# Side-chain changes in a nanobody against a Sphingobacteriaceae protein

The target is a response regulatory domain-containing protein from Sphingobacteriaceae.

Target sequence, possibly one domain of the protein: MQKISILAVGTNEKIMATILRLINQNPQWQGDIALSSETARALLLSANYNLILLGSGSDESKIRLILKDLGQNIPVVLHYGGGSGLLLCEINEALKPSSI

Starting nanobody, numbered sequentially along the chain: QVQLVESGGGLVQAGGSLRLSCAVSGRIFVIRATGWFRQAPGKEREFVATISVSDGSTLYADSVKGRFTISRDTAKNMVFLQMNSLKIEDTALYYCAVALLGSSSSGTDPDGYFYWGQGTQVTVSS

A model of the two together, with the target as the first chain:
């Protein structure tokens, strides 16, 4: 079964570890973490992602520029707070075909 | 994703030696350091040793310094913990874990490690 691959980018290590755990608890999802835009670029070159999640400390404009440079059209979700329920809803909404 | 599999645990008499292995796979280019942690029953997970990917530098907990040696085989993507002069208080579940590029943590805090193995049990008997 092919999992939905989510790249989460942010600089707060505790928040990012929590996000990774929540993503990986879903058997249909698979998460990777980047603690910098540079690592995010390297991961985007090495793997295919269905969604980019931007959290605390991320640089949205730089991530969007990286996507443009790589010719990748991946949905970007901003998650700047809220509980796990909000995060899961944001991810599910961004992955819906009709919302794109 | 990075996957970690520990092996080499077992029962050993005090004063003896044991070598733990950690096989690392997946997107290993994101790894800044690989470390060993341990957890005894009723206690919190504690730092044992870590080795940096960039320069091979190591750091040890005071309780194991001089007795334990962390090392790596970069060709095989393996990290090892050689444990000599084992004591009863070394009995614990031993985990390997990885810290990611961009981490600012000291390397000794388990909260700075993002991917963990399932653990291998080490039991030291008198």
């Amino acid at each position: 079964m092919q999992k939905i691959s989510i790249l989460a980018v942010g600089t707060n290590e505790k928040i990012m570890a929590t996000i990774l755990r929540l993503i990986n608890q879903n058997p249909q999802w698979q998460g990777d973490i980047a603690l910098s835009s540079e690592t995010a670029r390297a991961l985007l070159l090495s793997a295919n992602y269905n969604l980019i999640l931007l959290g605390s400390g991320s640089d949205e404009s730089k991530i969007r520029l990286i996507l443009k440079d790589l010719g990748q059209n991946i949905p970007v979700v901003l998650h700047y707070g809220g509980g796990s329920g909000l995060l899961l809803c944001e991810i599910n909404e961004a992955l819906k075909p009709s919302s794109i | 994703q990075v996957q970690l599999v520990e092996s080499g645990g077992g029962l050993v008499q005090a004063g003896g030696s044991l070598r733990l292995s950690c096989a690392v796979s997946g997107r290993i280019f994101v790894i800044r350091a690989t470390g060993w942690f341990r957890q005894a029953p009723g206690k919190e997970r504690e730092f044992v040793a870590t080795i940096s990917v960039s320069d091979g530098s190591t750091l040890y907990a005071d309780s194991v310094k001089g007795r334990f040696t962390i090392s790596r085989d970069t060709a095989k993507n393996m990290v090892f913990l050689q444990m000599n002069s084992l004591k009863i208080e070394d009995t614990a579940l031993y985990y390997c874990a990885v810290a990611l590029l961009g981490s600012s943590s000291s390397g000794t805090d388990p909260d700075g490690y993002f991917y963990w193995g399932q653990g291998t049990q080490v039991t030291v008997s008198s």

Every structure here is computed, and every binding outcome is inferred from those structures rather than measured.

## CDR3 and its neighbours in CDR1

The first mutant changes the binder's serine 103 to arginine and phenylalanine 114 to methionine. Ser103 hydrogen-bonds to target Glu13, while Phe114 lies against target Glu13, Met16, Ala17, Ile33 and Leu35. Relative to the starting design, which is the incumbent, the pair is predicted to impair binding. No reliable pose emerges, and neither change can be blamed alone.

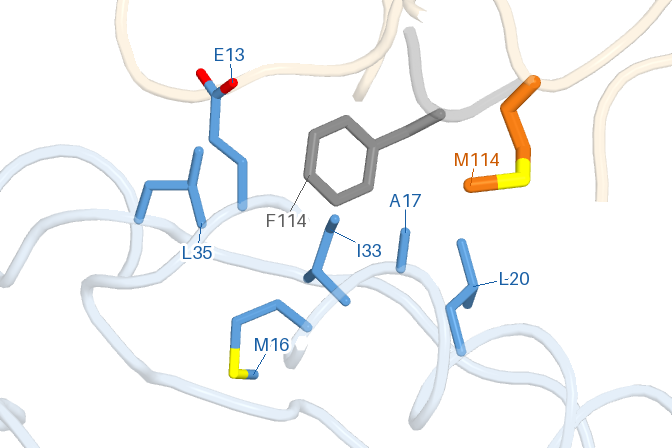
Phenylalanine 114 to methionine, with the old side chain gray, the new one orange, and target Glu13, Met16, Ala17, Leu20, Ile33 and Leu35 blue. The close-ups each come from a single predicted structure, whose polar contacts are dashed; the description keeps to bonds found in a majority of the models.

The next mutant takes serine 105 to glycine, phenylalanine 114 to aspartate and tyrosine 115 to serine. Ser105 only grazes target Glu13, Phe114 covers the patch just described, and Tyr115 rests on target Leu20. The prediction is impaired binding. The mutant's placement is uncertain, but putting a charge and a small polar group on a largely hydrophobic surface is plausibly costly.

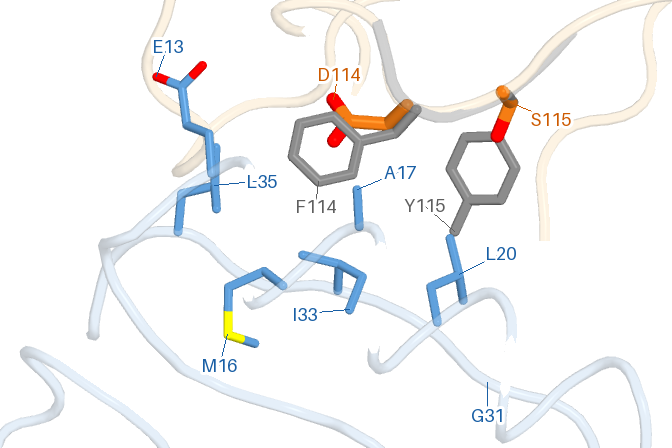
Phenylalanine 114 to aspartate and tyrosine 115 to serine, overlaid on the incumbent's pose near target Ala17, Leu20 and Ile33.

Changing leucine 100 to methionine alters a side chain that sits against target Ile33. This alone is predicted to impair binding. With no dependable pose, the inference that branched leucine fits better than flexible methionine is tentative.

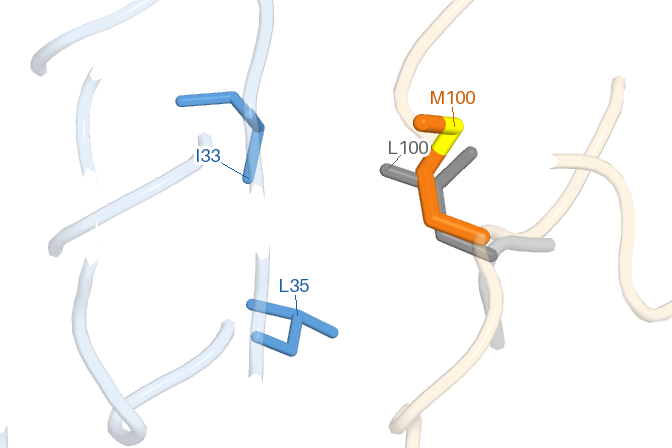
Leucine 100 to methionine, beside target Ile33 and Leu35.

Tyrosine 115 to asparagine replaces the ring lying on target Leu20. Predicted binding is impaired, and the complex cannot be modelled with confidence. A short amide probably cannot cover the leucine as an aromatic ring does.

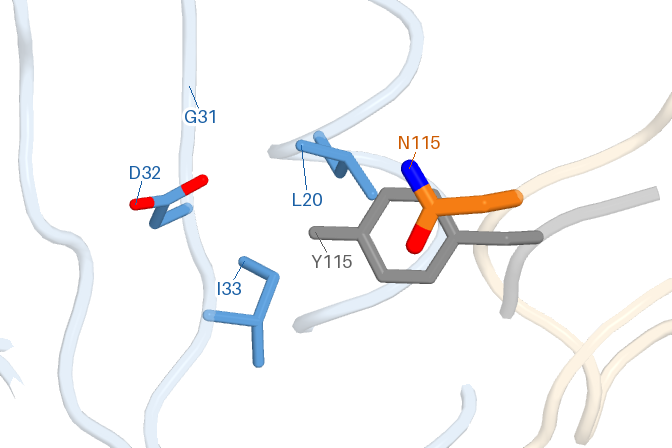
Tyrosine 115 to asparagine, near target Leu20, Gly31, Asp32 and Ile33.

Another mutant combines valine 30 to leucine with phenylalanine 114 to tyrosine. Val30, in CDR1, touches target Leu43, and Phe114 occupies the patch around target Ala17 and Ile33. Together the changes are expected to impair binding. Both add bulk, but without a trustworthy pose, crowding at either site is only a guess.

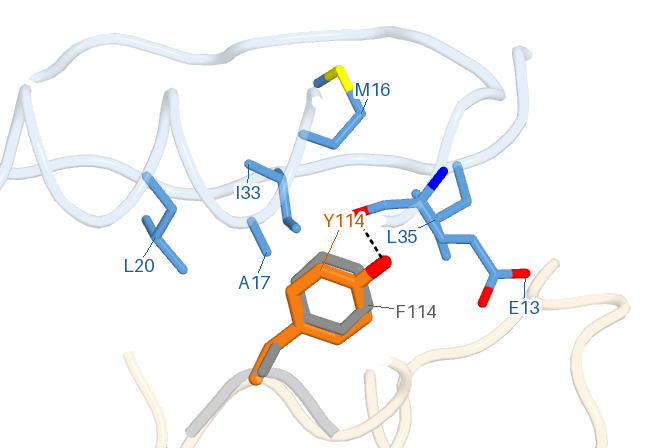
Phenylalanine 114 to tyrosine, among target Met16, Ala17, Ile33 and Leu35.

Phenylalanine 29 to methionine is paired with serine 103 to arginine. Phe29 lies along a target helix at Ala42, Leu43 and Ser46, and Ser103 bonds to target Glu13. The computed effect is to impair binding. The pose is unresolved, and either the lost ring or the long arginine could be responsible.

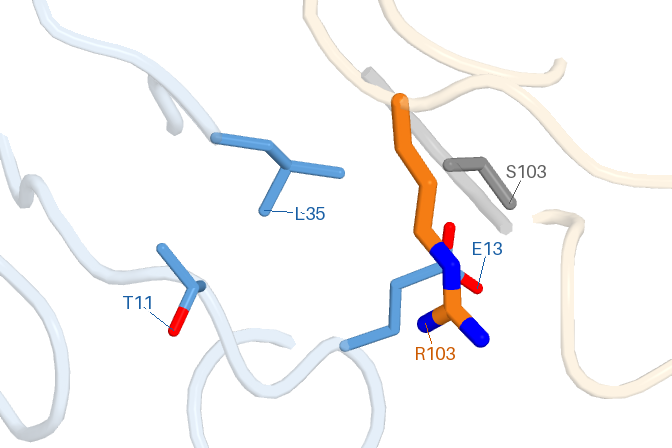
Serine 103 to arginine, near target Thr11, Glu13 and Leu35.

Leucine 100 to phenylalanine revisits the contact with target Ile33. The change is predicted to impair binding and yields no convincing complex. Since methionine and phenylalanine are both hydrophobic, shape appears to matter here as well as chemistry.

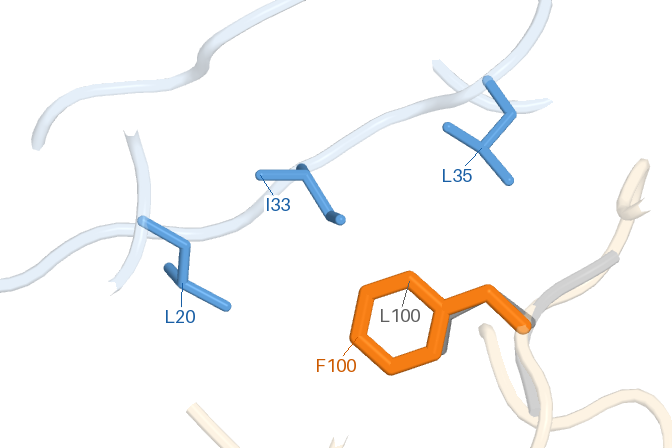
Leucine 100 to phenylalanine, with target Leu20, Ile33 and Leu35.

Serine 103 to tyrosine and serine 104 to histidine alter neighbours that hydrogen-bond to target Glu13, the latter through its backbone. Impaired binding is predicted. No firm pose is available, though the rings may be too bulky for this stretch of loop.

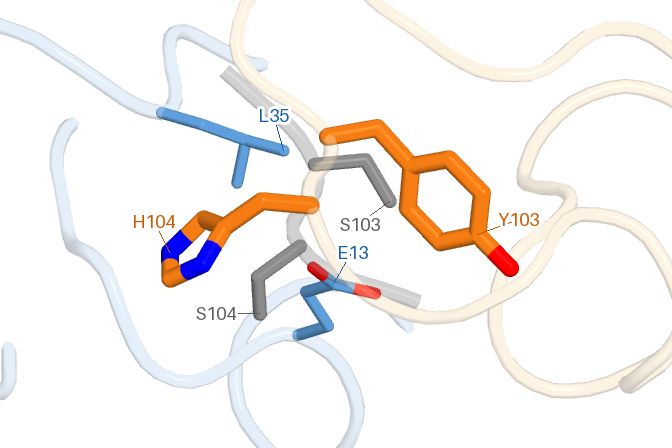
Serine 103 to tyrosine and serine 104 to histidine, overlaid on the incumbent's pose by target Glu13 and Leu35.

The following mutant changes leucine 100 to phenylalanine, leucine 101 to arginine and tyrosine 115 to arginine. On the target, the old residues respectively meet Ile33, brush Leu35 and Thr39, and cover Leu20. The combination is predicted to impair binding, and its placement is unreliable. Phe100 is already unfavourable alone, so little can be concluded about the arginines.

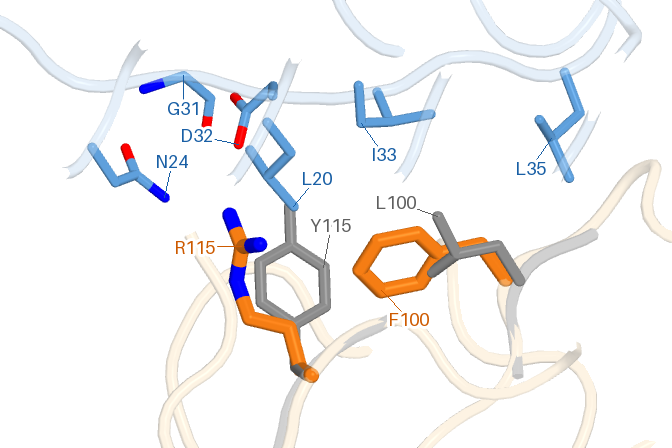
Tyrosine 115 to arginine and leucine 100 to phenylalanine, overlaid on the incumbent's pose near target Leu20, Asn24, Ile33 and Leu35.

Arginine 27 to glycine comes with serine 103 to tyrosine and aspartate 111 to glutamine. Arg27 and Asp111 form salt bridges with target Asp32 and Lys14 respectively, and Ser103 bonds to target Glu13. These changes impair modelled binding, so the starting design remains the incumbent. Lost charge pairing or bulk at position 103 could explain this, but there is no credible pose to inspect.

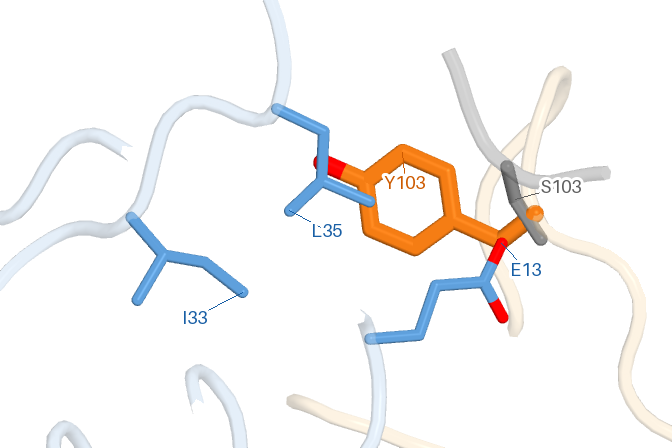
Serine 103 to tyrosine, near target Glu13, Ile33 and Leu35.

Serine 103 to glycine removes the hydroxyl that bonds to target Glu13. The change is predicted to improve binding, and this mutant becomes the incumbent. Gly103 makes only glancing contact with target Glu13 and Leu35, so its contacts do not explain the gain. Glycine may let the loop turn or approach more easily, which would also fit the losses of mutants carrying arginine or tyrosine here.

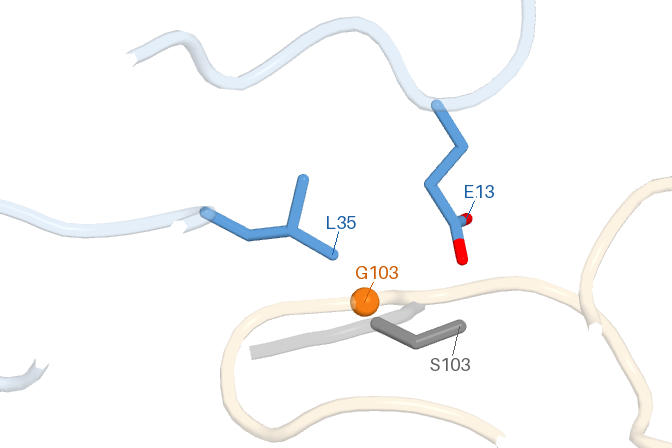
Serine 103 to glycine, beside target Glu13 and Leu35.

## The surface around target Asp32, Ile33 and Leu35

With Gly103 in place, a mutant changes arginine 27 to tyrosine and phenylalanine 114 to valine. Arg27 pairs with target Asp32, and Phe114 now touches target Leu20 as well as its original patch. Predicted binding improves, and both changes are carried forward.

Tyr27 lies across target Asp32, Leu43, Ser46 and Ala47, while Val114 keeps only target Ala17 and Ile33. Elsewhere, binder Val30 reaches target Thr39, and binder Tyr115 gains a hydrogen bond to the backbone of target Ile33. Broader CDR1 packing may outweigh the salt bridge, or the smaller valine may let the binder settle differently; the two contributions cannot be separated.

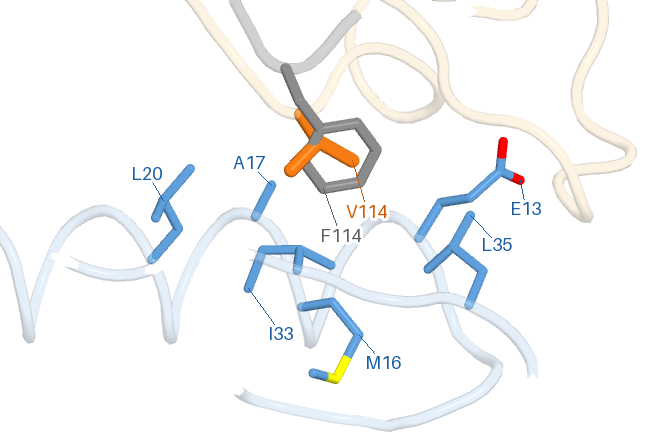
Phenylalanine 114 to valine, among target Met16, Ala17, Leu20, Ile33 and Leu35.

Glycine 102 to serine adds a side chain where the binder skims target Leu35. It is predicted to impair binding severely, leaving no reliable pose. The loop probably lacks room here or needs a backbone conformation that favours glycine.

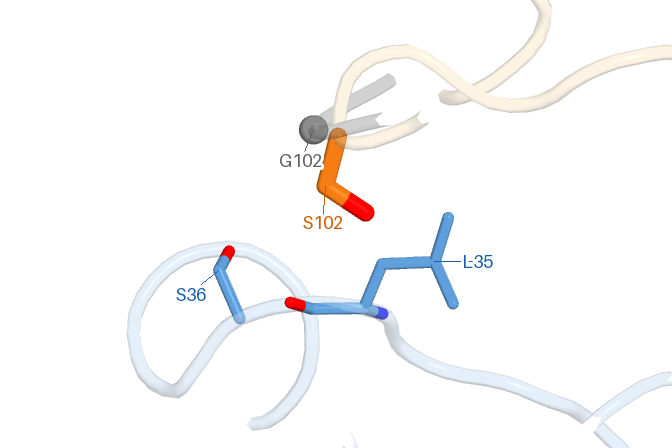
Glycine 102 to serine, overlaid on the incumbent's pose by target Leu35 and Ser36.

Leucine 100 to methionine returns in the current incumbent, where Leu100 contacts both Ile33 and Leu35 of the target. Again the expected result is impaired binding. Met100 touches the same residues, suggesting a poorer fit or a cost of ordering its flexible chain.

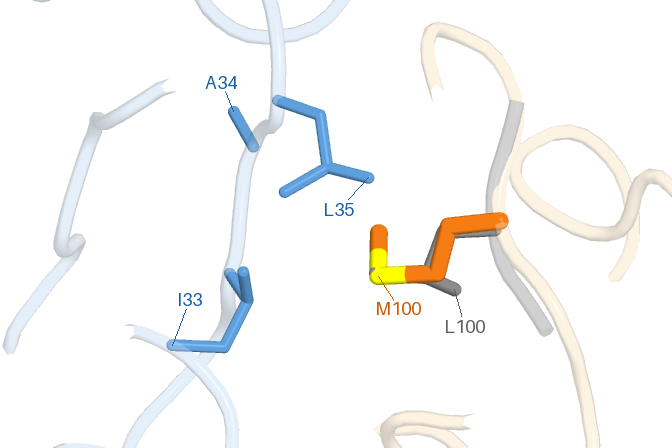
Leucine 100 to methionine, against target Ile33, Ala34 and Leu35.

Leucine 100 to valine shortens the side chain at that same contact. A large impairment of binding is predicted, and Leu100 stays. Val100 still meets target Ile33 and Leu35, but binder Val30 loses target Thr39. The shorter, beta-branched residue may shift how the binder sits, with effects reaching CDR1.

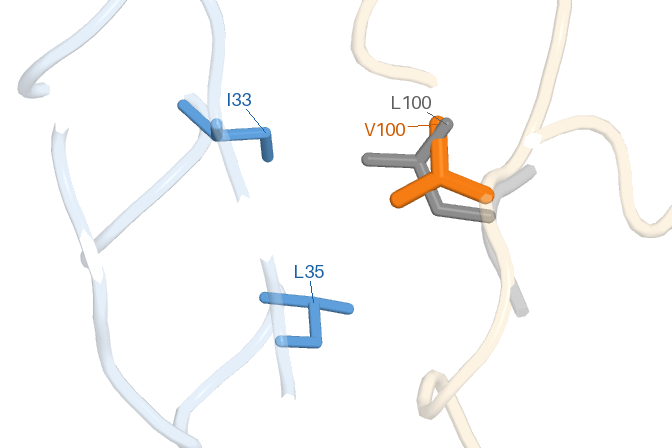
Leucine 100 to valine, against target Ile33 and Leu35.

## The acidic sites at target Glu13 and Asp32

The next mutant changes the binder's arginine 32 to aspartate, alanine 99 to lysine and glycine 107 to proline. In the incumbent, Arg32 forms a salt bridge with target Glu13, while the other two make no consistent target contact. The set is predicted to improve binding, and all three changes enter the incumbent.

Lys99 now supplies the bridge to target Glu13, and binder Asp32 and Pro107 have no steady partner on the target. Lysine may present the positive charge from a better position, and proline may stiffen CDR3, but no mutant isolates either effect.

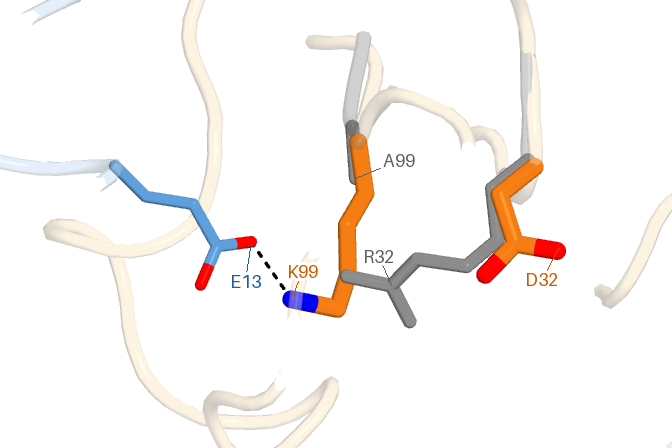
Arginine 32 to aspartate and alanine 99 to lysine, with target Glu13.

Tyrosine 27 to aspartate is combined with serine 104 to tyrosine and tyrosine 115 to phenylalanine. Tyr27 spans target Asp32 and the nearby helix, the Ser104 backbone bonds to target Glu13, and Tyr115 engages target Leu20 and the Ile33 backbone. This mutant is predicted to impair binding greatly and is not retained.

Asp27 still touches target Leu43 but brings a negative charge close to target Asp32. Tyr104 scarcely reaches target Glu13, and Phe115 keeps target Leu20 while losing the hydrogen bond. Binder Gln1 also trades a hydrogen bond with target Asn24 for contact with target Gln30. Repulsion and lost hydrogen bonds probably contribute, in unknown proportions.

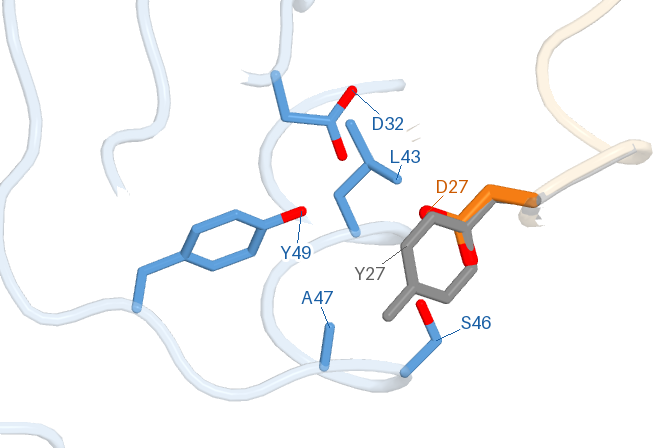
Tyrosine 27 to aspartate, near target Asp32, Leu43, Ser46, Ala47 and Tyr49.

## The interface as a whole

The best design carries Tyr27, Asp32, Lys99, Gly103, Pro107 and Val114. Together these changes are predicted to improve binding greatly over the start, with moderate confidence in the modelled interface.

Final sequence: QVQLVESGGGLVQAGGSLRLSCAVSGYIFVIDATGWFRQAPGKEREFVATISVSDGSTLYADSVKGRFTISRDTAKNMVFLQMNSLKIEDTALYYCAVKLLGGSSSPTDPDGYVYWGQGTQVTVSS

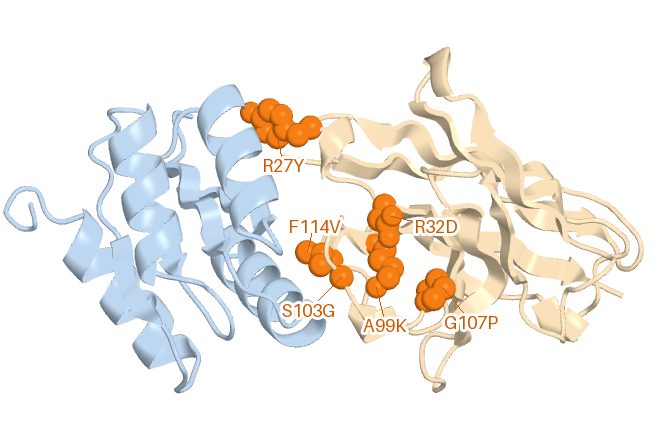
The final complex, with the target pale blue, the binder pale orange and side chains that differ from the start as orange spheres.

The predictions favour a binder that covers two largely hydrophobic areas. In CDR1, aromatic Tyr27 and Phe29 and compact Val30 cover the target helix around Leu43. In CDR3, Leu100 fits target Ile33 and Leu35, a small hydrophobic Val114 suffices at target Ala17 when Tyr27 is present, and Tyr115 offers a ring to target Leu20 and a hydroxyl to the Ile33 backbone.

Around this packing, the predictions favour complementary polar groups. Target Glu13 takes a positive charge from Lys99 and hydrogen bonds from Ser104 and Ser105, target Lys14 pairs with acidic Asp111, and binder Gln1 bonds to target Asn24, Gly31 and Asp32. Glycine is preferred at binder positions 102 and 103.

Single changes argue against methionine, phenylalanine or valine at binder position 100, serine at 102 and asparagine at 115. Combined changes argue, less firmly, against bulky residues at 103 and 104 and a negative charge at 27 or 114.